Nanobody substitutions against mitochondrial elongation factor Ts

Target, mitochondrial elongation factor Ts from Dictyostelium discoideum: PTELVVQLRKKTQSPVQECKKALQASNNDMDGAIKWLLEKGKATAEKLKSRVSAEGIISVLVDSGSGKAVILEMNSETDFVSRGDIFRNLARDISKATLSNPISGGKLAENGILELDPTQVENIYPIKINITNEDGVAEEMTIKDSIVRIVSKLRENIVIRRASFIQPLNNNNNNSKSYISSYAHDSTSEKKDVGRLGSIVQFEYQGDCNNMNSLKEFANQLAIHIVSNSPSVVTVNDIPSSVLEECKNNNKNPESLYDDMVLYEQSYMYSPDHSVKQYLEILSEKLGIKNLSVKTFRRYAIGETAERV

Starting nanobody: QLQLVESGGGLVQAGGSMRLSCAASGTFSEYAMGWHRQAPGKQRELVARIFSGSTDYDDSVKGRFTISRDNTKNTVYLQMNSLKVEDTAVYYCAAGEYFGYDSLEEYDYWGQGTQVTVSS

Co-folded model of the target and the binder:
Amino acid sequence: PTELVVQLRKKTQSPVQECKKALQASNNDMDGAIKWLLEKGKATAEKLKSRVSAEGIISVLVDSGSGKAVILEMNSETDFVSRGDIFRNLARDISKATLSNPISGGKLAENGILELDPTQVENIYPIKINITNEDGVAEEMTIKDSIVRIVSKLRENIVIRRASFIQPLNNNNNNSKSYISSYAHDSTSEKKDVGRLGSIVQFEYQGDCNNMNSLKEFANQLAIHIVSNSPSVVTVNDIPSSVLEECKNNNKNPESLYDDMVLYEQSYMYSPDHSVKQYLEILSEKLGIKNLSVKTFRRYAIGETAERV
Amino acid sequence: QLQLVESGGGLVQAGGSMRLSCAASGTFSEYAMGWHRQAPGKQRELVARIFSGSTDYDDSVKGRFTISRDNTKNTVYLQMNSLKVEDTAVYYCAAGEYFGYDSLEEYDYWGQGTQVTVSS
Repeated sequence: PTELVVQLRKKTQSPVQECKKALQASNNDMDGAIKWLLEKGKATAEKLKSRVSAEGIISVLVDSGSGKAVILEMNSETDFVSRGDIFRNLARDISKATLSNPISGGKLAENGILELDPTQVENIYPIKINITNEDGVAEEMTIKDSIVRIVSKLRENIVIRRASFIQPLNNNNNNSKSYISSYAHDSTSEKKDVGRLGSIVQFEYQGDCNNMNSLKEFANQLAIHIVSNSPSVVTVNDIPSSVLEECKNNNKNPESLYDDMVLYEQSYMYSPDHSVKQYLEILSEKLGIKNLSVKTFRRYAIGETAERV
Repeated sequence: QLQLVESGGGLVQAGGSMRLSCAASGTFSEYAMGWHRQAPGKQRELVARIFSGSTDYDDSVKGRFTISRDNTKNTVYLQMNSLKVEDTAVYYCAAGEYFGYDSLEEYDYWGQGTQVTVSS
């Protein structure tokens, strides 16, 4: 029994007392004990799911080979949990799974990015995927079950709040090339893949770039600019009509929105004498490419959508 | 089965510093570790906790105390700076398999405690 308790705890990461109860209830059958713990974890998750979860992290991931990227917000009840490696690594594994599996559905935003329904991330993939356990070894389980397991251990409600997905360019007809960058801001972390703020950015251009390292450096810097300057649209023409109507109804000049909302109109953080639009033109010429442009981007900050319980 | 032994307590003047250590008898990387204290006539209270790289502190010690752990030595530390007379207490190291925040019952293993006395 002691050896079985140790094995069960290692496999399930459940408290010793729960492992003992599970083995006792299952007459020391390991598979039965695992099932018993899973059922108890589901019950715990159900009890907690109504709790408000307003802390969390933003995870960003780019798959350069397939031309895909994801930005994901996962929330916990406390920042103690959200700062922990177990929570952060789960968010990374979920982001990886989202990129590794076909995604159909979601809602296409006006800037071309795909907005994912959280239930599509948790439920649309009932097949098992690889989740890294505490020993660093991949385990196969669903995203939903991995959340249930972590909720039962952490005793906090954990939710995927939202996710946005950049899809590969459909460029059979125009010879466009693409590059995607990302950034996640966390003042205590060397990694740039999880944080309290994040962005993903897709670039489009034509021609052969004469210095890919310079393009990559700029792309990373623009992702940082987006986190810092909080634009919501790429160009003036992308401003939603409802926002323009509200501005007019409040007797405000629409141009008052540009520095706040419009990426291309913002002063570029790394070359403040130029707007982002102007700098893209300068860089296009320097790199020997044409029409370097931002196709789409997404920026997340923890707590900006806390109403979506 | 996990045994915890505290060390490093003693007498210190107000404004001084002290470092407590808690050695564990085995691998503790999967446990939440905490320091608690109990002043005379008062209930035991959580001072600091650490799990999975995350730390948390009671408001009365924020900015003055730092919890850390060394998994290769199976040891957790409490660095106490800018000590005040009201920090006088027996300090206990605790380990929990369960991450409840509200109850002493959620820590499965406790040390014997080490006295910290801060004189004015």

The nanobody's CDR2 loop lay against the target's Phe80, Arg83 through Ile86, Lys153 and Leu154, while CDR3 reached Pro15, Val16, Leu154 and Arg155. Target residues take three-letter names here and binder residues are spelled out, with sequential numbering along each chain. All structures and outcomes were computed, and none was measured. Each mutant was built on and compared with the parent sequence, the best design up to that point.

The first mutant changed serine 54 to glutamate and glutamate 97 to leucine. The serine had touched Phe80 and Arg83, and the glutamate Pro15 and Val16, each hydrogen-bonding to target backbone. The pair seemed to hurt predicted binding and was dropped. No reliable pose emerged, possibly because those bonds were disrupted.

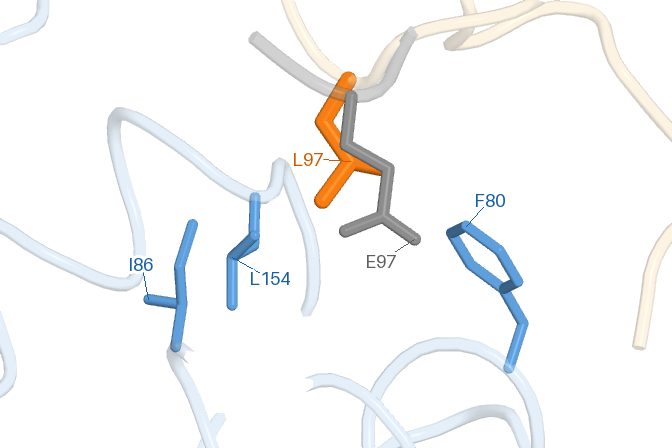
Glutamate 97 to leucine, with the old binder overlaid on the new pose, the old side chain gray, the new one orange, and target Phe80, Ile86 and Leu154 blue. Only one of the repeated predictions is pictured each time, with dashes for its possible hydrogen bonds; the text follows the consensus of the predictions, so the two can differ.

Next came arginine 49 to tryptophan and glutamate 97 to phenylalanine, replacing contacts with Phe80 and with Pro15 and Val16, respectively. Modelled engagement of the target waned, and the parent stayed. The placement was uncertain, though phenylalanine, like leucine, could not supply the glutamate's hydrogen bond.

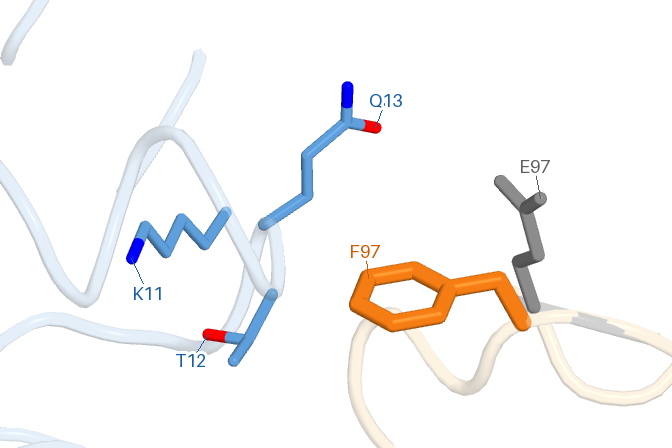
Glutamate 97 to phenylalanine, overlaid near Lys11, Thr12 and Gln13.

Phenylalanine 51 to methionine was paired with glycine 96 to aspartate. The ring had touched Phe80, Ile86, Lys153 and Leu154, whereas the glycine had no lasting contact. The computed verdict was a gain, and both were kept. The binder shifted, setting methionine against Phe80 and Val81, while serine 52 left Ile86 and hydrogen-bonded to the Asp85 side chain. The new seating may have helped, but the aspartate, though off the target, could not be ruled out.

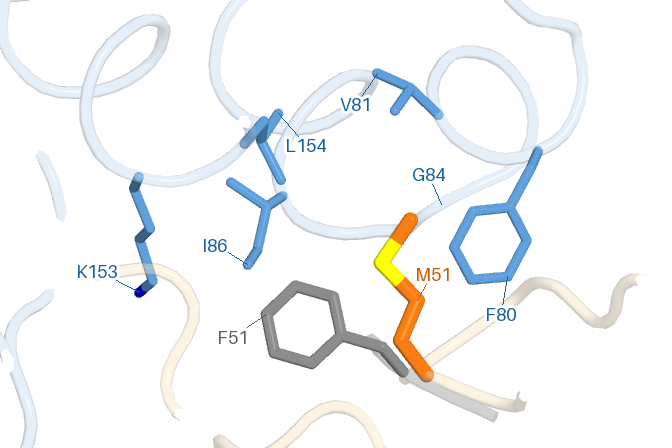
Phenylalanine 51 to methionine among Phe80, Val81, Ile86 and Leu154.

The next mutant combined threonine 55 to isoleucine, aspartate 96 to tyrosine and serine 103 to glutamine. Only the threonine had held the target, through a backbone hydrogen bond to Arg83. Once introduced, these greatly impaired predicted binding and were discarded. Without a dependable pose, the cause stayed open.

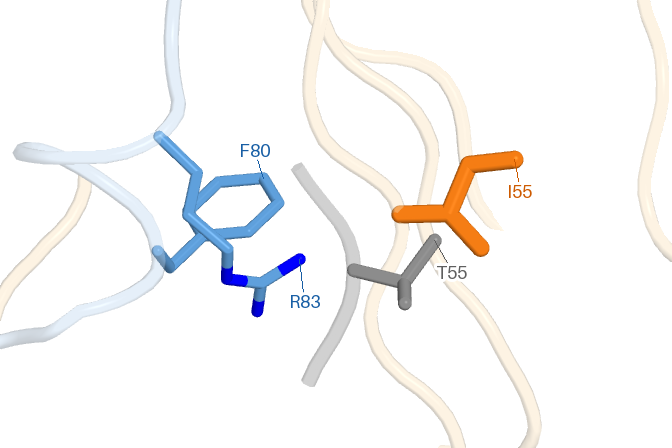
Threonine 55 to isoleucine beside Phe80 and Arg83.

Arginine 49 to tyrosine, at a Phe80 contact, came with leucine 104 to glutamate, which lay off the interface. Their effect relative to the parent sequence was to reduce modelled binding sharply, and neither was kept. The pose was unresolved. Both aromatic replacements of this arginine had now lost, although neither was tested alone.

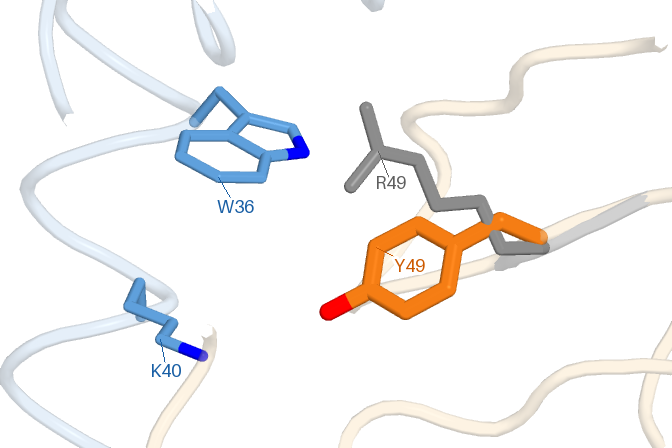
Arginine 49 to tyrosine, overlaid near Trp36 and Lys40.

Aspartate 96 to glycine and tyrosine 107 to tryptophan altered two residues without stable target contacts. With them, predicted binding weakened greatly, and the parent stood. No trustworthy complex formed to explain why.

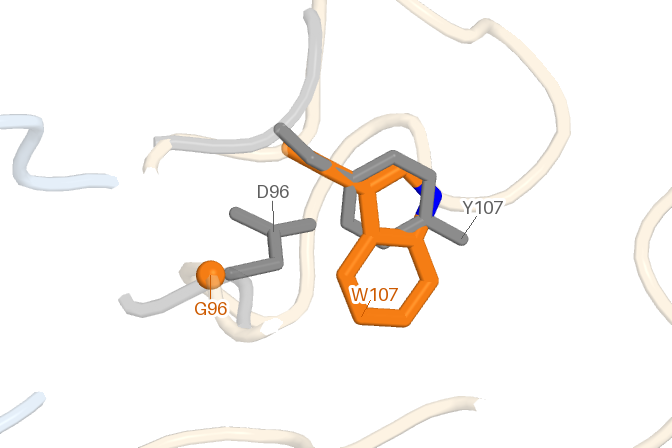
Aspartate 96 to glycine and tyrosine 107 to tryptophan, overlaid, with no target residue close enough to draw.

Aspartate 96 to glycine recurred with leucine 104 to glycine and glutamate 105 to tryptophan. None of the old residues had consistently touched the target. The set appeared to help predicted binding and became the parent sequence. The new residues made no lasting contacts either, so an effect on CDR3 shape was only a guess. Glycine 96 being tolerated here cast suspicion on tryptophan 107 in the preceding mutant.

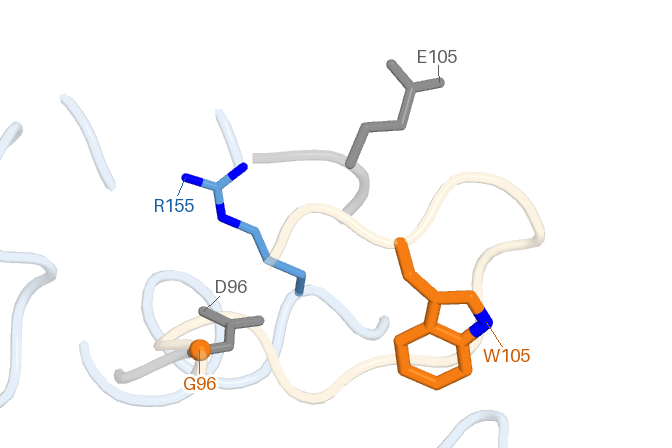
Aspartate 96 to glycine and glutamate 105 to tryptophan, with Arg155.

Serine 54 to threonine accompanied tryptophan 105 to tyrosine. The serine had bonded to the Phe80 backbone and touched Arg83, while the tryptophan had no regular partner. Computed engagement fell steeply, and the mutant was rejected. It had no settled pose; threonine's extra methyl may have crowded a close polar contact.

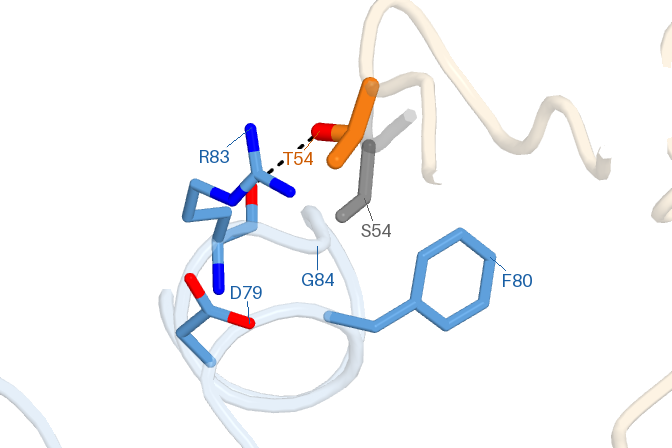
Serine 54 to threonine near Asp79, Phe80, Arg83 and Gly84.

Glutamate 30 to aspartate was then combined with tryptophan 105 to tyrosine. The glutamate, in CDR1, had formed a salt bridge with Arg9 near the like-charged Glu134. The predicted verdict was a slight gain, and both carried forward. Aspartate kept the bridge and now touched Glu134, while tyrosine made no firm contact. Neither clearly explained the gain, but the result implicated threonine 54 in the previous loss.

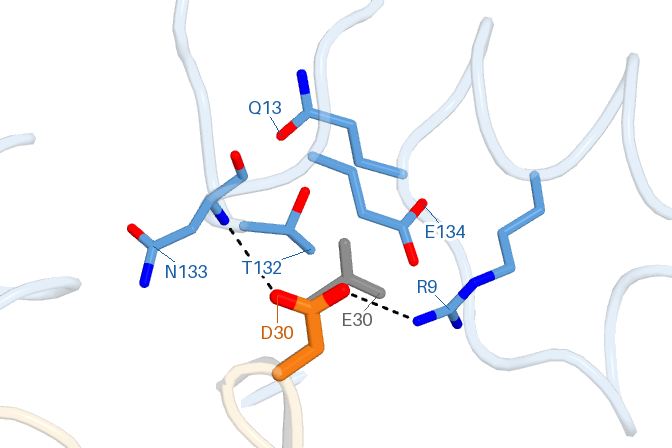
Glutamate 30 to aspartate near Arg9, Gln13 and Glu134.

Serine 52 to tyrosine and threonine 55 to glutamine replaced residues hydrogen-bonded to Asp85 and Arg83, respectively. In this binder they severely impaired modelled binding and were dropped. Both backbone bonds survived, and tyrosine reached Gly84, Ile86, Lys153 and Leu154. However, methionine 51 lost Val81 and glutamate 97 lost Val16, suggesting that the added bulk displaced other contacts.

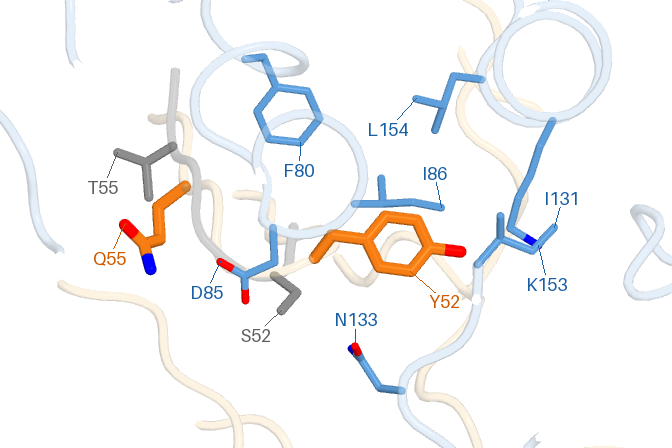
Serine 52 to tyrosine and threonine 55 to glutamine, with Phe80, Asp85, Ile86 and Lys153.

Aspartate 30 to glutamate and methionine 51 to tyrosine changed the Arg9 partner and the residue resting on Phe80 and Val81. What they did to predicted binding was reduce it greatly, so the parent remained. Tyrosine touched Phe80, Ile86 and Leu154 and bonded to Lys153. The Arg9 bridge and the bond from serine 52 to the Asp85 side chain disappeared, perhaps outweighing those additions.

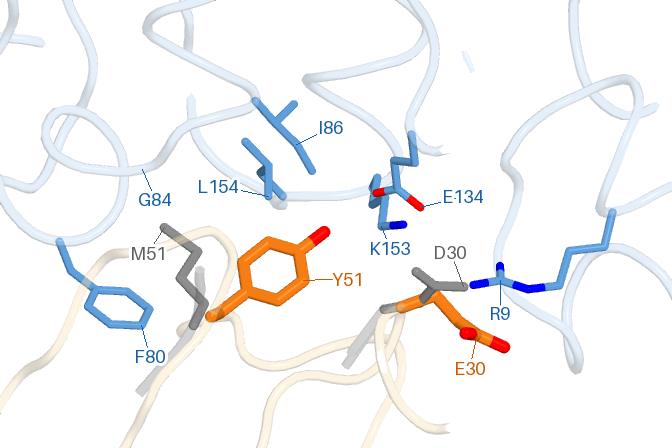
Methionine 51 to tyrosine and aspartate 30 to glutamate, with Arg9, Phe80 and Lys153.

Aspartate 30 to glutamate next joined methionine 51 to tryptophan and phenylalanine 99 to methionine. Besides the Arg9, Phe80 and Val81 contacts, this involved the phenylalanine's packing against Ile86, Lys153 and Leu154. With all three, computed binding weakened, and none was retained. The pose moved and tryptophan covered Phe80, Ile86 and Leu154, but glutamate 30 only grazed Arg9 and methionine 99 only grazed Arg155, a plausible cost.

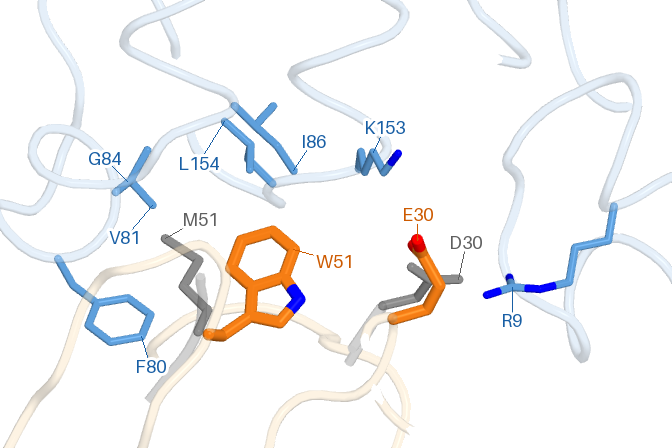
Methionine 51 to tryptophan and aspartate 30 to glutamate, with Arg9, Phe80 and Ile86.

Isoleucine 50 to tyrosine, serine 54 to glutamate and phenylalanine 99 to tryptophan followed. The isoleucine had brushed Phe80, the serine had bonded to its backbone, and the phenylalanine had met Ile86, Lys153 and Leu154. The combination seemed to hurt predicted binding badly and was abandoned. No clear pose resulted, as in earlier mutants that enlarged serine 54.

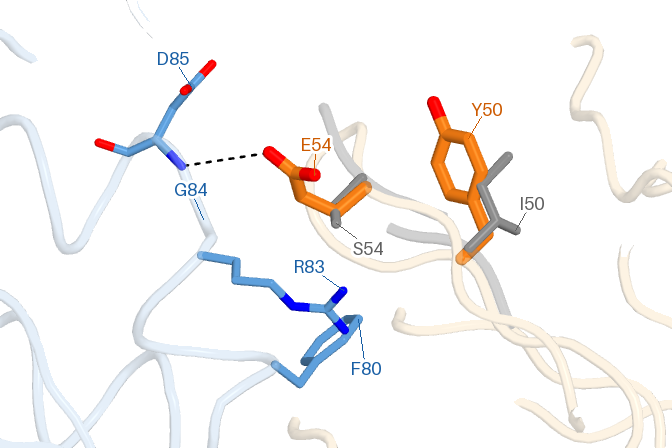
Serine 54 to glutamate and isoleucine 50 to tyrosine, overlaid near Phe80, Arg83 and Asp85.

Aspartate 30 to glutamate, at the Arg9 bridge, was tried with tyrosine 101 to arginine. The tyrosine had skimmed Arg51, Thr78, Arg155 and Glu156. Modelled engagement persisted essentially unchanged, leaving the parent in place. Glutamate kept the bridge, and arginine paired with Glu77, touched Thr78 and bonded through its backbone to Glu156. The cost of stripping water from these charges may have cancelled their benefit.

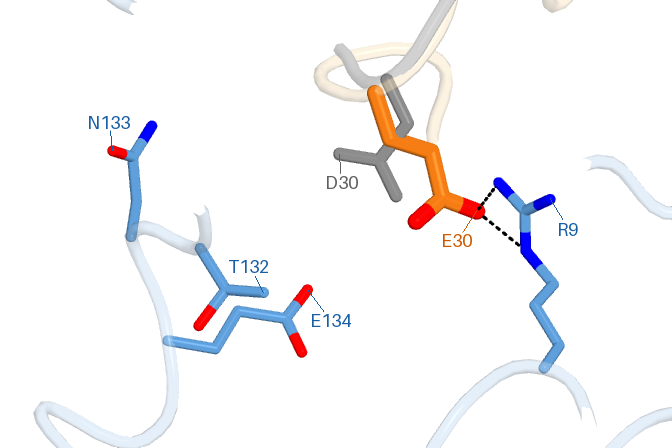
Aspartate 30 to glutamate near Arg9 and Glu134.

Another mutant took aspartate 30 to glutamate, methionine 51 to phenylalanine and phenylalanine 99 to glutamate. The old residues had engaged Arg9, the Phe80 and Val81 pair, and the patch around Leu154, respectively. The computed verdict was a slight gain, making this the parent sequence. In a shifted pose, glutamate 30 still bridged to Arg9, phenylalanine 51 covered Phe80, Ile86 and Leu154, and serine 52 regained bonds to the Asp85 and Ile86 backbone. Glutamate 99 paired with Arg155, possibly a useful trade once another ring occupied the hydrophobic patch.

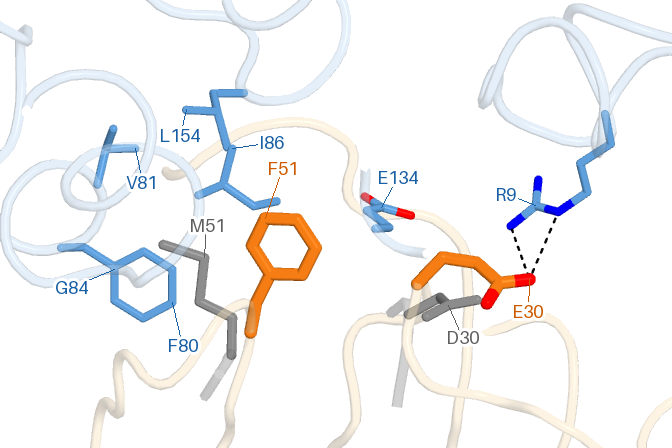
Aspartate 30 to glutamate and methionine 51 to phenylalanine, with Arg9, Phe80, Ile86 and Leu154.

Glutamate 99 to phenylalanine, at the Arg155 bridge, came with tyrosine 105 to tryptophan, where there had been no stable contact. When introduced, they impaired predicted binding and were set aside. Tryptophan reached Phe80, and glutamate 30 switched from Arg9 to Lys153 and Gln13. Phenylalanine 99 hardly met Arg155, and phenylalanine 51 lost Phe80 and Ile86, which probably mattered more.

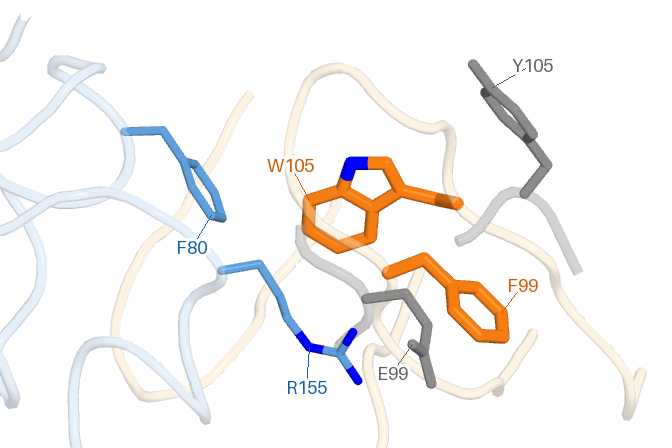
Glutamate 99 to phenylalanine and tyrosine 105 to tryptophan, with Phe80 and Arg155.

Serine 52 to methionine and glutamate 99 to methionine replaced the partners of the Asp85 and Ile86 backbone and of Arg155. Their effect was to cut modelled binding sharply, and the parent stayed. Methionine 52 touched Ile86 without hydrogen bonds, methionine 99 scarcely reached Arg155, and phenylalanine 51 left Phe80 and Ile86. Losing the small hydroxyl side chain likely unseated CDR2.

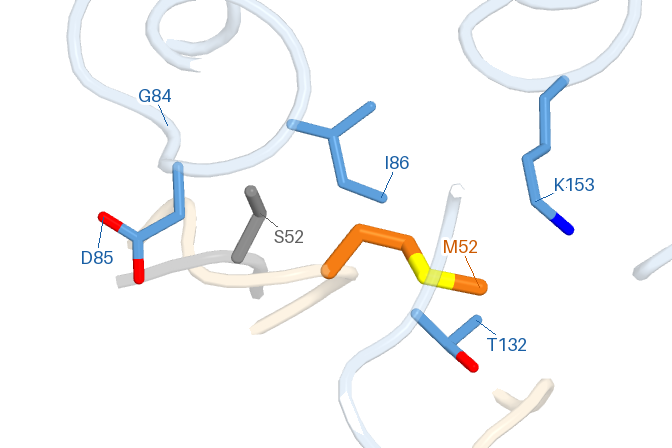
Serine 52 to methionine beside Gly84, Asp85 and Ile86.

Serine 52 to asparagine, serine 54 to tyrosine and glutamate 99 to lysine changed both backbone-binding serines and the Arg155 partner. With these, predicted binding weakened greatly, and all were discarded. No credible pose was found. Crowding in CDR2 and repulsion between lysine and Arg155 were both possible.

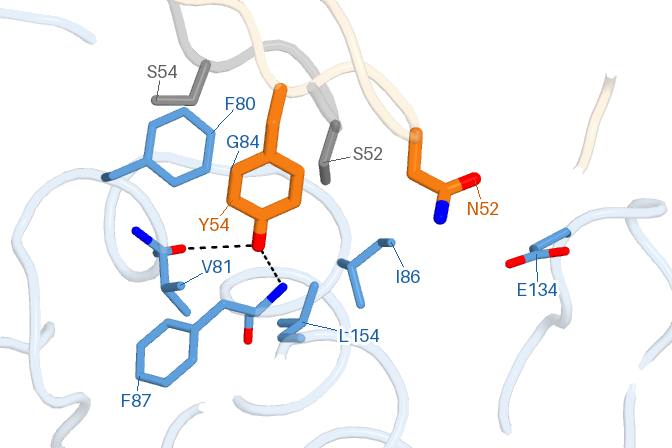
Serine 54 to tyrosine and serine 52 to asparagine near Phe80, Gly84 and Ile86.

Glutamate 99 to methionine was combined with tyrosine 105 to tryptophan and tyrosine 107 to phenylalanine. Only the glutamate had a steady partner, Arg155. The set seemed to help predicted binding slightly and was kept. Methionine lay against Arg155, tryptophan met Phe80, phenylalanine 107 stayed off the target, and glutamate 30 traded Arg9 for Lys153. This time phenylalanine 51 kept its contacts, so the tryptophan may have added to the packing, though no substitution was isolated.

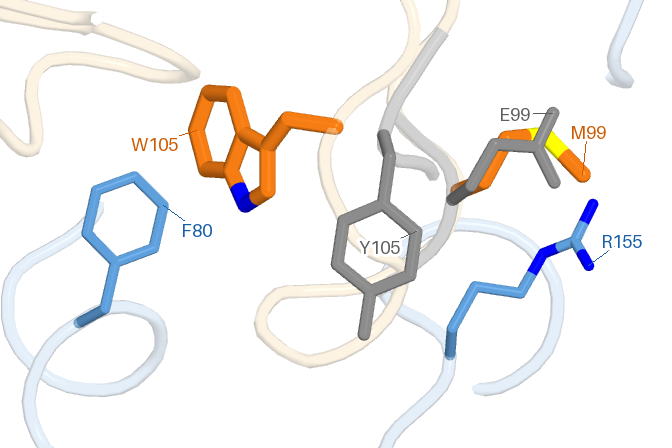
Glutamate 99 to methionine and tyrosine 105 to tryptophan, with Phe80 and Arg155.

That mutant was the best design overall: QLQLVESGGGLVQAGGSMRLSCAASGTFSEYAMGWHRQAPGKQRELVARIFSGSTDYDDSVKGRFTISRDNTKNTVYLQMNSLKVEDTAVYYCAAGEYMGYDSGWEFDYWGQGTQVTVSS

Its net substitutions were phenylalanine 99 to methionine, leucine 104 to glycine, glutamate 105 to tryptophan and tyrosine 107 to phenylalanine. It was predicted to bind far better than the start, with moderate confidence in the interface.

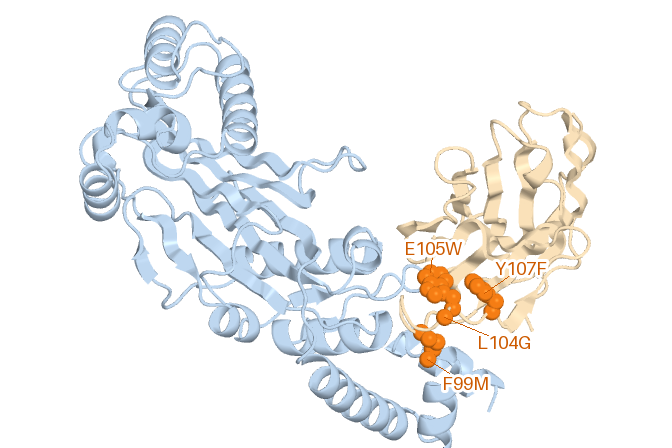
The final complex, with the target pale blue, the binder pale orange and side chains differing from the start as orange spheres.

Overall, the predictions favored hydrophobic cover around Phe80, Ile86 and Leu154, supplied by phenylalanine 51, tyrosines 98 and 101, and tryptophan 105. Methionine also served at binder position 51, whereas tyrosine and tryptophan appeared there only in losing mutants. Beside that cover, they favored small hydrogen-bonding serines at 52 and 54, with threonine 55 at Arg83, glutamate 97 at the Val16 backbone, and an acid at 30 within reach of Arg9 or Lys153. Binder position 99 accepted glutamate or methionine against Arg155, depending on the accompanying substitutions. Although every substitution came in combination, the predictions argued against enlarging either serine, placing aromatics at 49 or tryptophan at 107, making 97 hydrophobic, or adding contacts at the expense of the CDR2 fit.